# Antibody contacts on a biotin-requiring enzyme

The target was a biotin-requiring enzyme from Actinomycetota, possibly a single domain of the full protein. Its binding site spanned strands and adjoining loops, where several glutamates lay among hydrophobic side chains.

Target sequence: MAATVKLPKFGLTMEEATINEWVVGVGEAIEQGQTLATIESEKVEMELPSPASGIVAEHLVAVGETVPLGTPVAVIVADAAELESYEPRGG

Starting antibody Fv: VH: EVQLVQSGAEVKKPGSSVKVSCKASGYTFTFNAMHWVRQAPGQGLEWIGEIFAFYDIIKYNQKFKDRATLTVDKSTSTAYMELSSLRSEDTAVYYCARRVRLGLLLILSVWGQGTLVTVSS VL: DIQMTQSPSSVSASVGDRVTITCKASQSIRKYLAWYQQKPGKSPKLLIYKASGLASGVPSRFSDSGSGTDFTLTISSLQPEDFATYFCQQIYYFPRTFGGGTKVEIK

Predicted structure:
Amino acid sequence: MAATVKLPKFGLTMEEATINEWVVGVGEAIEQGQTLATIESEKVEMELPSPASGIVAEHLVAVGETVPLGTPVAVIVADAAELESYEPRGG
Amino acid sequence: EVQLVQSGAEVKKPGSSVKVSCKASGYTFTFNAMHWVRQAPGQGLEWIGEIFAFYDIIKYNQKFKDRATLTVDKSTSTAYMELSSLRSEDTAVYYCARRVRLGLLLILSVWGQGTLVTVSS
Amino acid sequence: DIQMTQSPSSVSASVGDRVTITCKASQSIRKYLAWYQQKPGKSPKLLIYKASGLASGVPSRFSDSGSGTDFTLTISSLQPEDFATYFCQQIYYFPRTFGGGTKVEIK
């Protein structure tokens, strides 16, 4: 079962965030809690950890793109079999 | 000003437990992981684990997983590290630490002052 | 666990000397390494994050290089306040392992 990573909602005044860096690349293994990306909102950089262990199947947002909080930004699949059958959602 | 203030030194007997507190001030408590690190006298640094309260994520060094417990109290901005079944080799200074990034190019590292835990019979 | 092999374990040096400290990771950690300075009786202090960024207030005589498995910290002209112990830490994988430390002492 694929896990979708979304930008969290930090508070009432923050409405969007920018992806500054993808720390773990597509096709790479990731452990739950490992930093997947760094994000920036209102000049504060924060770490975005993976909610699940597995393999990064897709980055849905490019570095430098600003999107609303709550936007899906990545997909994590459980293993290589799920990666092989994964259909890209595109960004 | 960002500060991490830890509880005072403790002397413990083997087999007992210790709970070290780490009170944060000056920044939002939840948006970065709180790390716990120890240093035995004259020795190097050893990572115990981290708690990322905003995401409810706790990671332990496997060496400590059965004995260490990391918690936070968000209402008091205080993190806790509890270590059970103490042994003499657990004698160390215990630190809490947090990275805080202000702006794109600045990185601050904030460490508590350390808590000496002495385990002796 | 990723092992971080730090060398030398100690170095005796004079003010003005160039000091180089190395860390080698047992597998690639890409650029995700931090360097710390610790003076006796004090908490560690972050010097460099992600092998490329000086922390706030760190003098420009500190620099680093490396990626993958091999990393160096260089102090270009040692000052009296630089006599301390230095640690590397990998911050890519769990657990967040440290190198064994390098004590820089007055010759």
């Amino acid at each position: 079962m694929a896990a979708t990573v979304k930008l969290p909602k930090f508070g009432l005044t923050m409405e969007e965030a920018t992806i500054n860096e993808w720390v773990v690349g597509v096709g790479e293994a990731i452990e739950q809690g490992q930093t997947l990306a760094t994000i920036e909102s209102e000049k504060v950089e924060m770490e975005l950890p993976s909610p699940a262990s597995g393999i990064v199947a897709e980055h849905l947002v490019a570095v430098g793109e600003t999107v609303p909080l709550g936007t899906p930004v990545a997909v994590i699949v459980a293993d290589a079999a799920e990666l092989e059958s994964y259909e890209p959602r595109g960004g | 000003e960002v500060q991490l203030v830890q509880s005072g030194a403790e002397v413990k007997k083997p087999g007992s437990s210790v709970k070290v507190s780490c009170k944060a001030s000056g920044y939002t408590f939840t948006f970065n992981a709180m790390h716990w690190v120890r240093q035995a006298p004259g020795q190097g640094l050893e990572w115990i684990g981290e708690i990322f309260a905003f995401y409810d994520i706790i990671k332990y060094n496997q060496k400590f997983k059965d004995r260490a417990t990391l918690t936070v109290d968000k209402s008091t901005s205080t993190a806790y590290m509890e270590l059970s079944s103490l042994r003499s080799e657990d004698t160390a200074v215990y630190y809490c630490a947090r990275r805080v990034r202000l702006g794109l190019l600045l990185i601050l590292s904030v460490w508590g002052q350390g808590t000496l835990v002495t385990v002796s019979s | 666990d990723i092992q971080m092999t730090q060398s030398p374990s100690s170095v005796s040096a004079s003010v003005g000397d160039r000091v180089t400290i190395t860390c080698k990771a047992s597998q690639s950690i890409r650029k995700y390494l931090a360097w710390y300075q610790q003076k006796p009786g004090k908490s560690p202090k972050l010097l460099i994050y992600k092998a490329s960024g000086l922390a706030s207030g760190v003098p420009s005589r500190f620099s680093d290089s490396g990626s993958g498995t091999d990393f160096t910290l260089t102090i270009s002209s040692l000052q009296p306040e630089d006599f301390a112990t230095y640690f590397c830490q990998q911050i890519y994988y769990f657990p967040r392992t440290f190198g064994g430390g390098t004590k820089v002492e007055i010759k």

Residues were numbered sequentially along each chain, not by an antibody convention. All structures and binding outcomes were computational estimates, and none was measured. In each trial, a script made one or more replacements in the incumbent, the best design up to that point.

## Heavy CDR-H2 and the surrounding contacts

Trial 1 changed heavy phenylalanine 54 to tryptophan and ranked far below the starting design. Heavy Phe54, in CDR-H2, had rested against Pro8 and Phe10 in a target loop. The variant could not be placed reliably on the target, so its contacts were unknown. Tryptophan's double ring may have been too bulky for the space.

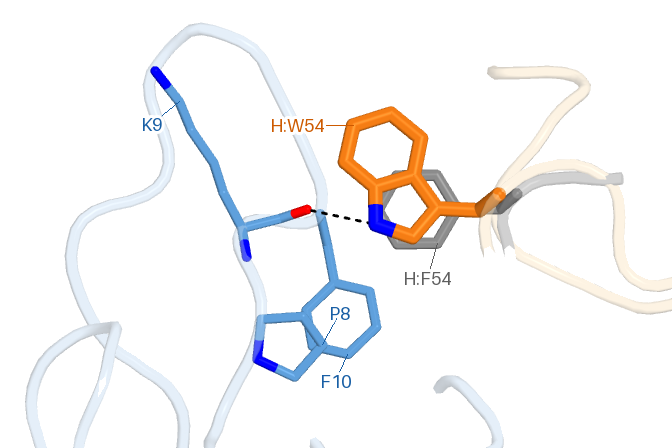
Heavy phenylalanine 54 to tryptophan, with the old side chain in gray, the new one in orange, and target Pro8, Lys9 and Phe10 in blue. In every panel, a dashed line is a polar contact in that particular model; a bond that most other predictions lack is treated as absent in the text.

In trial 2, changing heavy phenylalanine 54 to glutamate was predicted to impair binding severely. Again, no dependable binding arrangement emerged. The replacement removed the ring that had covered target Pro8 and Phe10, and a negative charge was probably a poor partner for those nonpolar side chains.

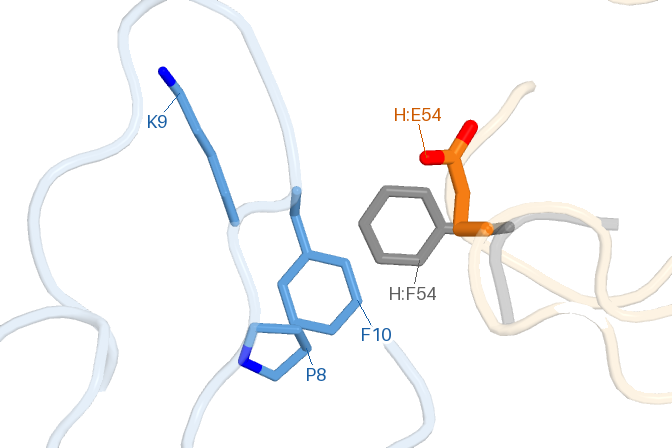
Heavy phenylalanine 54 to glutamate, beside target Pro8, Lys9 and Phe10.

Trial 3, heavy isoleucine 57 to leucine, was computed to be highly unfavorable. This CDR-H2 isoleucine had packed against target Gly33 and Pro49, whereas the variant's position on the target was uncertain. Leucine has the same size and similar hydrophobicity but branches farther from the backbone, which suggested that shape mattered here.

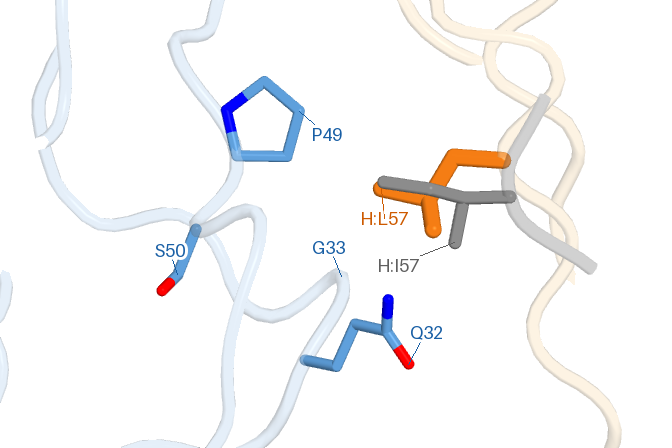
Heavy isoleucine 57 to leucine, near target Gln32, Gly33, Pro49 and Ser50.

Trial 4 combined heavy arginine 101 to histidine with light phenylalanine 94 to threonine, and ranked far worse. Heavy Arg101 in CDR-H3 had lain against target Glu45 and formed a salt bridge with it. Light Phe94 in CDR-L3 had covered target Glu31, Gly33 and Gln34. The variant gave up both a positive charge and a broad packing surface, and it yielded no trustworthy model of the complex. The two effects could not be separated.

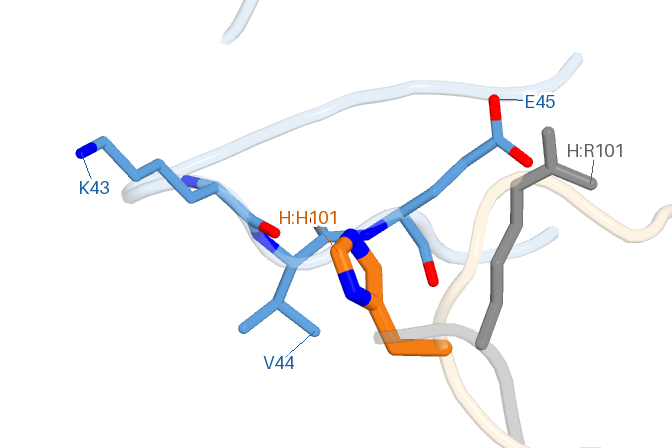
Heavy arginine 101 to histidine, with the variant overlaid on the earlier design's pose near target Lys43, Val44 and Glu45.

Changing heavy lysine 59 to leucine in trial 5 was predicted to destabilize the complex greatly. The CDR-H2 lysine had made a salt bridge to target Glu31 and a hydrogen bond to the backbone of target Gln32. No new contacts could be assigned with confidence, but a leucine side chain can make neither interaction, which probably accounted for the drop.

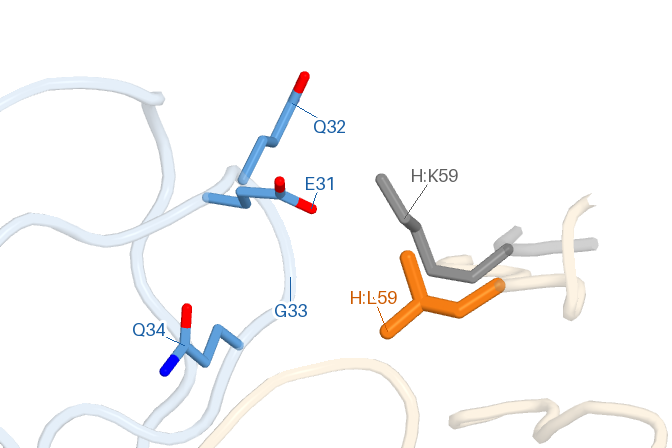
Heavy lysine 59 to leucine, facing target Glu31, Gln32, Gly33 and Gln34.

Trial 6 changed heavy phenylalanine 54 to tyrosine and ranked about level with the starting design, which remained the incumbent. The tyrosine still touched target Pro8, but exchanged packing on target Phe10 for a hydrogen bond to the backbone of target Lys9. The gain and loss may have roughly cancelled. Set beside tryptophan and glutamate, this result suggested that the position suited a single six-membered aromatic ring.

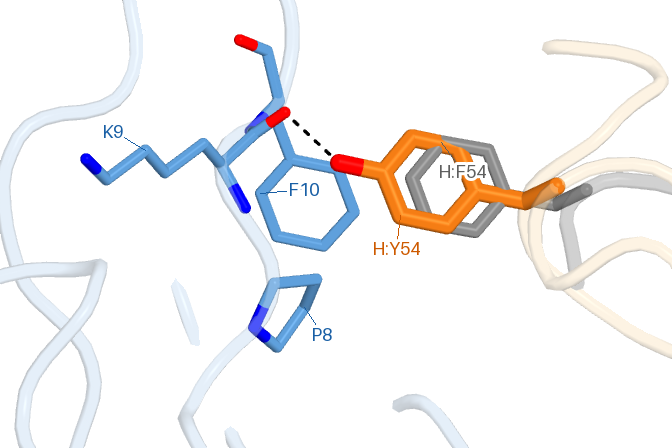
Heavy phenylalanine 54 to tyrosine, alongside target Pro8, Lys9 and Phe10.

## Heavy CDR-H3, CDR-H1 and the strand around target Glu45

Trial 7 paired heavy arginine 101 to threonine with heavy leucine 104 to histidine, and was predicted to improve binding. Both CDR-H3 replacements were carried forward in the new incumbent. Heavy Thr101 still packed against target Glu45, though without the salt bridge. Heavy His104 just grazed target Glu40, where the leucine had made no consistent contact. Elsewhere, light Arg30 lost its hydrogen bond to the backbone of target Val23.

These contacts did not readily explain the gain, and neither replacement could take the credit alone. They did indicate that the salt bridge to target Glu45 was dispensable in this combination.

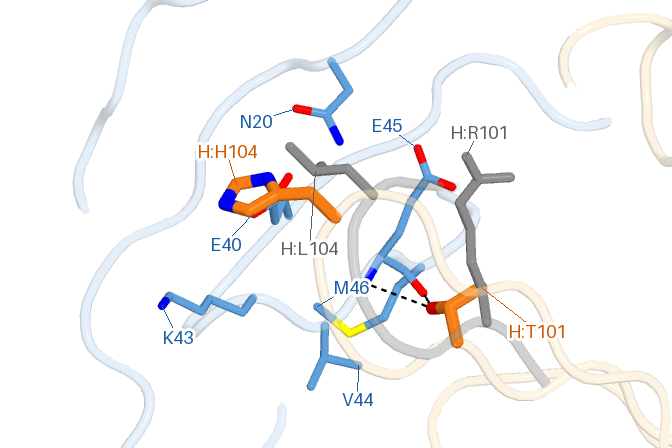
Heavy arginine 101 to threonine and heavy leucine 104 to histidine, with target residues including Glu40, Lys43 and Glu45.

In trial 8, heavy phenylalanine 31 to tyrosine together with light phenylalanine 94 to arginine ranked far lower than the new incumbent. Heavy Phe31 in CDR-H1 had contacted target Phe10, and light Phe94 had lain across target Glu31, Gly33 and Gln34. How the variant docked was unresolved. A hydroxyl may have fitted poorly in the hydrophobic patch, or the flexible arginine may have been a poor substitute for a flat ring, even with a glutamate nearby.

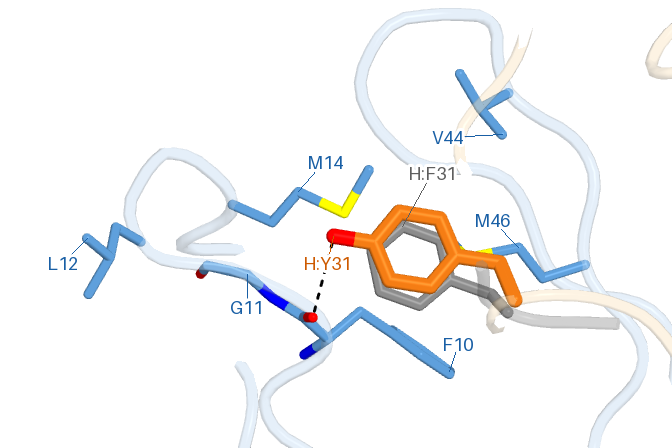
Heavy phenylalanine 31 to tyrosine, among target residues including Phe10, Leu12 and Met46.

Trial 9 changed heavy phenylalanine 29 to isoleucine and heavy threonine 101 to arginine, a pair computed to be unfavorable. Neither residue at heavy position 29, in CDR-H1, engaged the target consistently. The restored arginine kept the packing on target Glu45 and made both a salt bridge and a backbone-to-backbone hydrogen bond with it, so the contacts gave no reason for the decline. Threonine may have suited CDR-H3 better, or the phenylalanine may have supported the shape of CDR-H1.

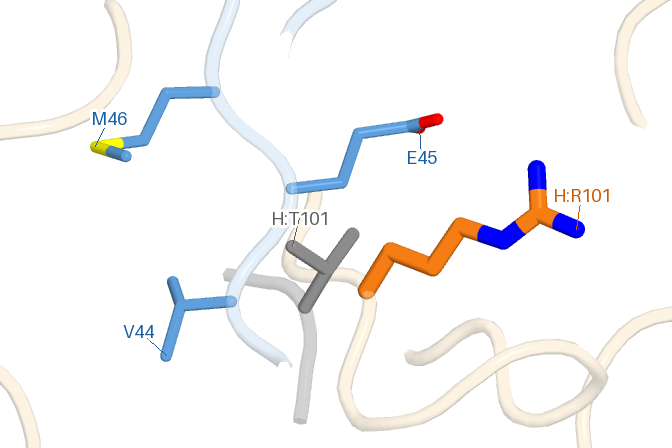
Heavy threonine 101 to arginine, next to target Val44, Glu45 and Met46.

## The patch around target Pro8 and Pro49

Trial 10, heavy tyrosine 55 to phenylalanine, was predicted to stabilize the complex, and the variant became the incumbent. Both versions of this CDR-H2 ring sat against target Pro8, Leu48 and Pro49. The replacement removed only a hydroxyl, which had made no hydrogen bond to the target. Phenylalanine probably kept the packing while avoiding the cost of drawing a polar group out of water onto a nonpolar surface.

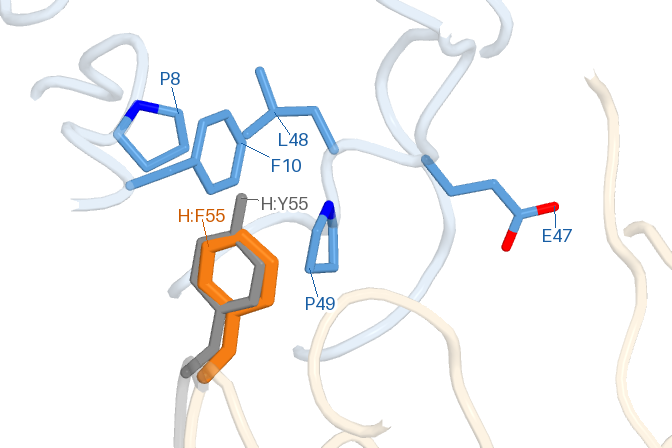
Heavy tyrosine 55 to phenylalanine, with target residues including Pro8, Leu48 and Pro49.

Heavy phenylalanine 54 to tyrosine and light arginine 30 to threonine, combined in trial 11, ranked worse. Heavy Tyr54 hydrogen-bonded to the backbone of target Lys9 and packed against target Lys9 and Phe10, leaving target Pro8. Its neighbor, heavy Phe55, lost contact with target Leu48. In CDR-L1, the salt bridge from light Arg30 to target Glu28 disappeared, and threonine supplied no lasting contact. Since the tyrosine alone had been neutral earlier, the missing salt bridge was a plausible cause, although the ring at heavy position 55 had also changed since then.

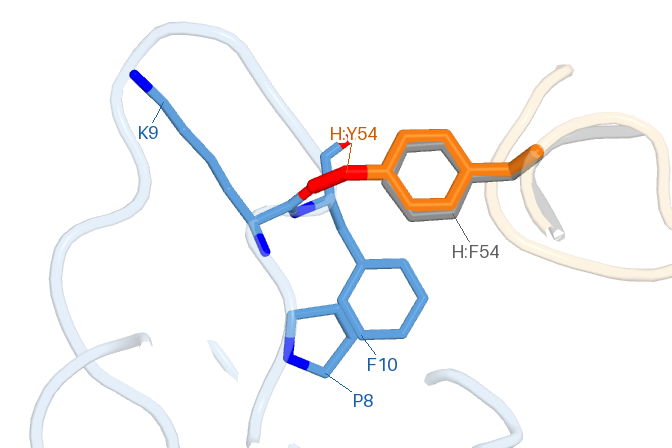
Heavy phenylalanine 54 to tyrosine, by target Pro8, Lys9 and Phe10.

Trial 12 changed heavy phenylalanine 55 to isoleucine and was predicted to impair binding sharply. Where the ring had spanned target Pro8, Leu48 and Pro49, isoleucine reached only Pro49. Heavy Phe54 also came away from target Pro8. Hydrophobicity alone appeared insufficient: the ring's reach and flat face probably bridged the patch and helped seat its neighbor.

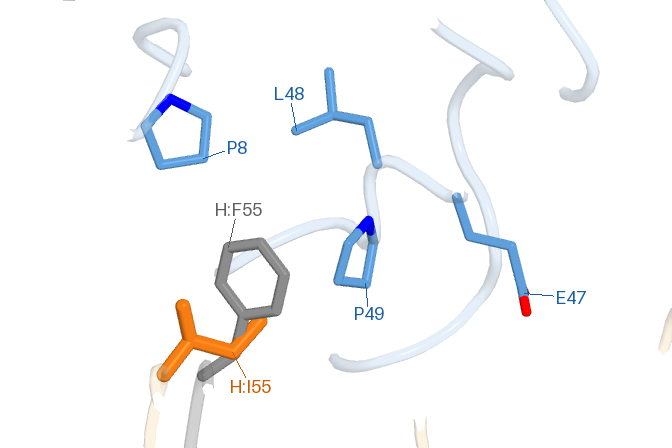
Heavy phenylalanine 55 to isoleucine, near target Pro8, Glu47, Leu48 and Pro49.

Trial 13 joined heavy phenylalanine 52 to leucine with heavy phenylalanine 55 to tyrosine, and ranked lower. Heavy Leu52 preserved the CDR-H2 contact with target Pro49, while heavy Tyr55 touched target Pro8 and Pro49 but missed Leu48. Light Arg30 regained its hydrogen bond to the backbone of target Val23, and light Tyr92 lost one to target Glu28. The result agreed with a preference for phenylalanine at heavy position 55, but left the leucine's own effect unknown.

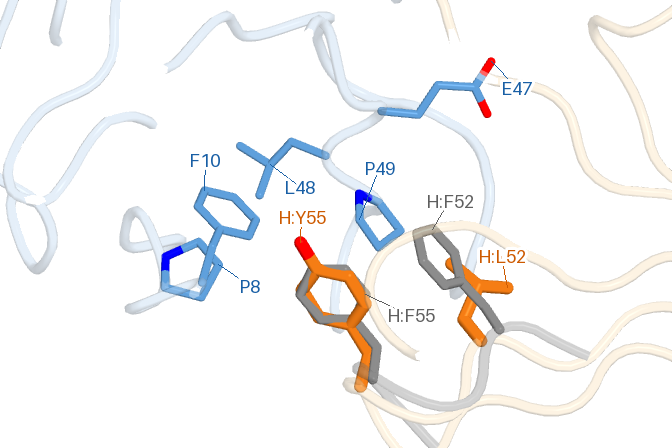
Heavy phenylalanine 52 to leucine and heavy phenylalanine 55 to tyrosine, with target residues including Pro8, Leu48 and Pro49.

## The loop around target Gly33 and the interface rim

In trial 14, light phenylalanine 94 to serine was computed to be strongly unfavorable. The ring had covered target Glu31, Gly33 and Gln34, and the variant had no reliably modelled orientation. Glycine leaves the backbone exposed for a flat ring to lie on, and serine was probably too small and polar to fill that role. Loss of the same ring could therefore have contributed to the results of trials 4 and 8.

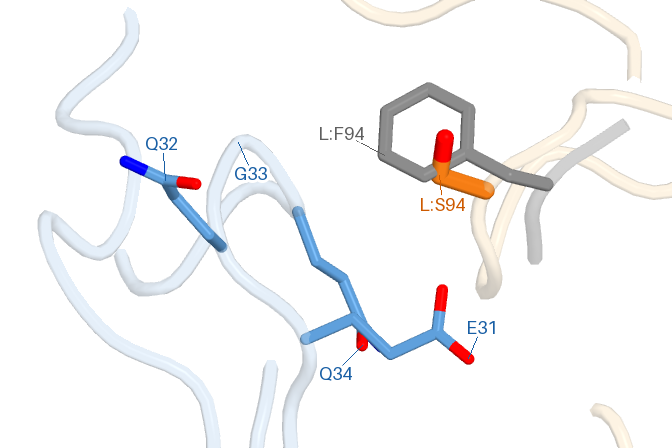
Light phenylalanine 94 to serine, opposite target Glu31, Gln32, Gly33 and Gln34.

Trial 15 changed heavy isoleucine 57 to leucine and light alanine 51 to arginine, which together were predicted to destabilize the complex. Leucine kept the contacts with target Gly33 and Pro49 and added target Gln32. Light position 51, in CDR-L2, made no steady contact before or after. In CDR-H3, heavy His104 settled against target Glu40, but heavy Thr101 lost the backbone hydrogen bond to target Glu45 that it made in the incumbent. The leucine may have shifted how the antibody sat, in keeping with its poor result in trial 3, though the arginine could also have contributed.

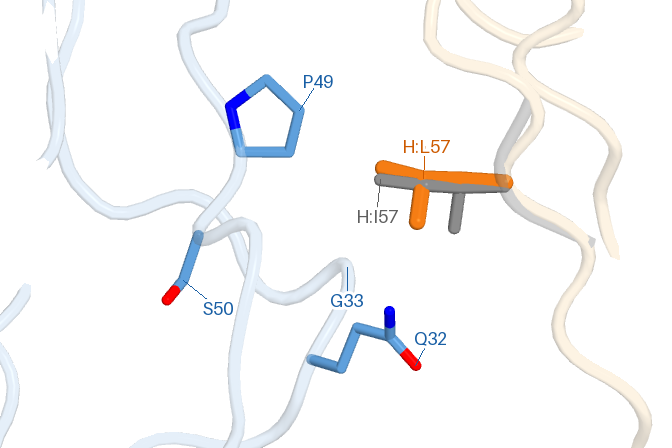
Heavy isoleucine 57 to leucine, beside target Gln32, Gly33, Pro49 and Ser50.

Heavy tyrosine 27 to phenylalanine, in trial 16, left the ranking essentially unchanged, and the incumbent was retained. Neither ring at this CDR-H1 position held a contact with the target. Hydrogen bonds from the heavy Thr101 backbone to target Glu45 and from light Tyr92 to target Glu28 were both lost. This suggested that neither was essential, and that their loss alone was a weak explanation for trials 13 and 15.

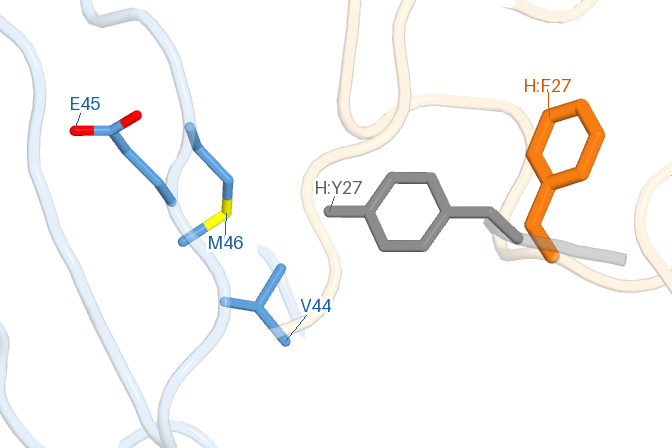
Heavy tyrosine 27 to phenylalanine, shown with target Val44, Glu45 and Met46.

## The interface as a whole

The best design overall came from trial 10 and ranked far higher than the start, with a confidently predicted interface. It carried heavy tyrosine 55 to phenylalanine, heavy arginine 101 to threonine and heavy leucine 104 to histidine. The light chain was unchanged.

Final sequence: VH: EVQLVQSGAEVKKPGSSVKVSCKASGYTFTFNAMHWVRQAPGQGLEWIGEIFAFFDIIKYNQKFKDRATLTVDKSTSTAYMELSSLRSEDTAVYYCARRVTLGHLLILSVWGQGTLVTVSS VL: DIQMTQSPSSVSASVGDRVTITCKASQSIRKYLAWYQQKPGKSPKLLIYKASGLASGVPSRFSDSGSGTDFTLTISSLQPEDFATYFCQQIYYFPRTFGGGTKVEIK

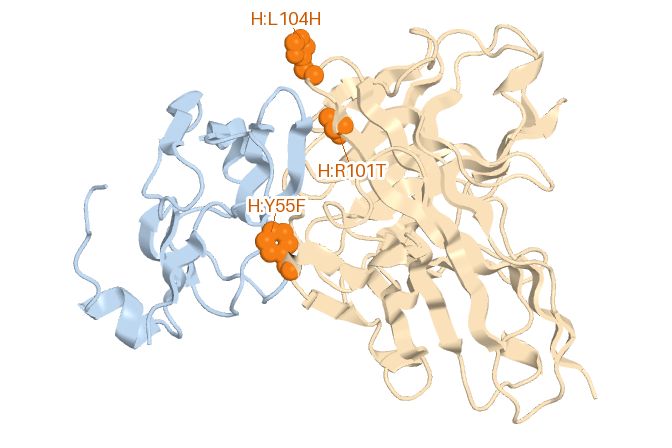
The whole final complex, with the target in pale blue, the binder in pale orange, and side chains that differ from the start as orange spheres.

The predictions favored a cluster of phenylalanines over the target's nonpolar surface. Heavy Phe31 covered target Phe10, Leu12 and Met46, while heavy Phe52, Phe54 and Phe55 shared target Pro8, Phe10, Leu48 and Pro49. Heavy position 55 did best with phenylalanine, and heavy position 54 also tolerated tyrosine as a lone replacement. Around target Gly33, the preferred side chains were isoleucine at heavy position 57 and phenylalanine at light position 94. Light Tyr32 and Tyr92, never varied, added packing around target Val23.

Around this packing, the favored design paired positive charges with target glutamates: heavy Lys59 with Glu31, heavy Arg99 with Glu47, light Arg30 with Glu28 and light Lys31 with Glu21. Only heavy Lys59 among these was tested alone. Target Glu45 needed no salt bridge when heavy Thr101 and His104 were present together, and CDR-H3 made backbone hydrogen bonds from heavy Thr101 to target Glu45 and from heavy Gly103 to target Lys43.

The predictions argued against a larger ring or a negative charge at heavy position 54, loss of the ring at heavy position 55 or light position 94, and leucine at heavy position 57 or 59. Overall, they favored closely fitting hydrophobic side chains bordered by complementary charges, and additional contacts did not by themselves make a design rank better.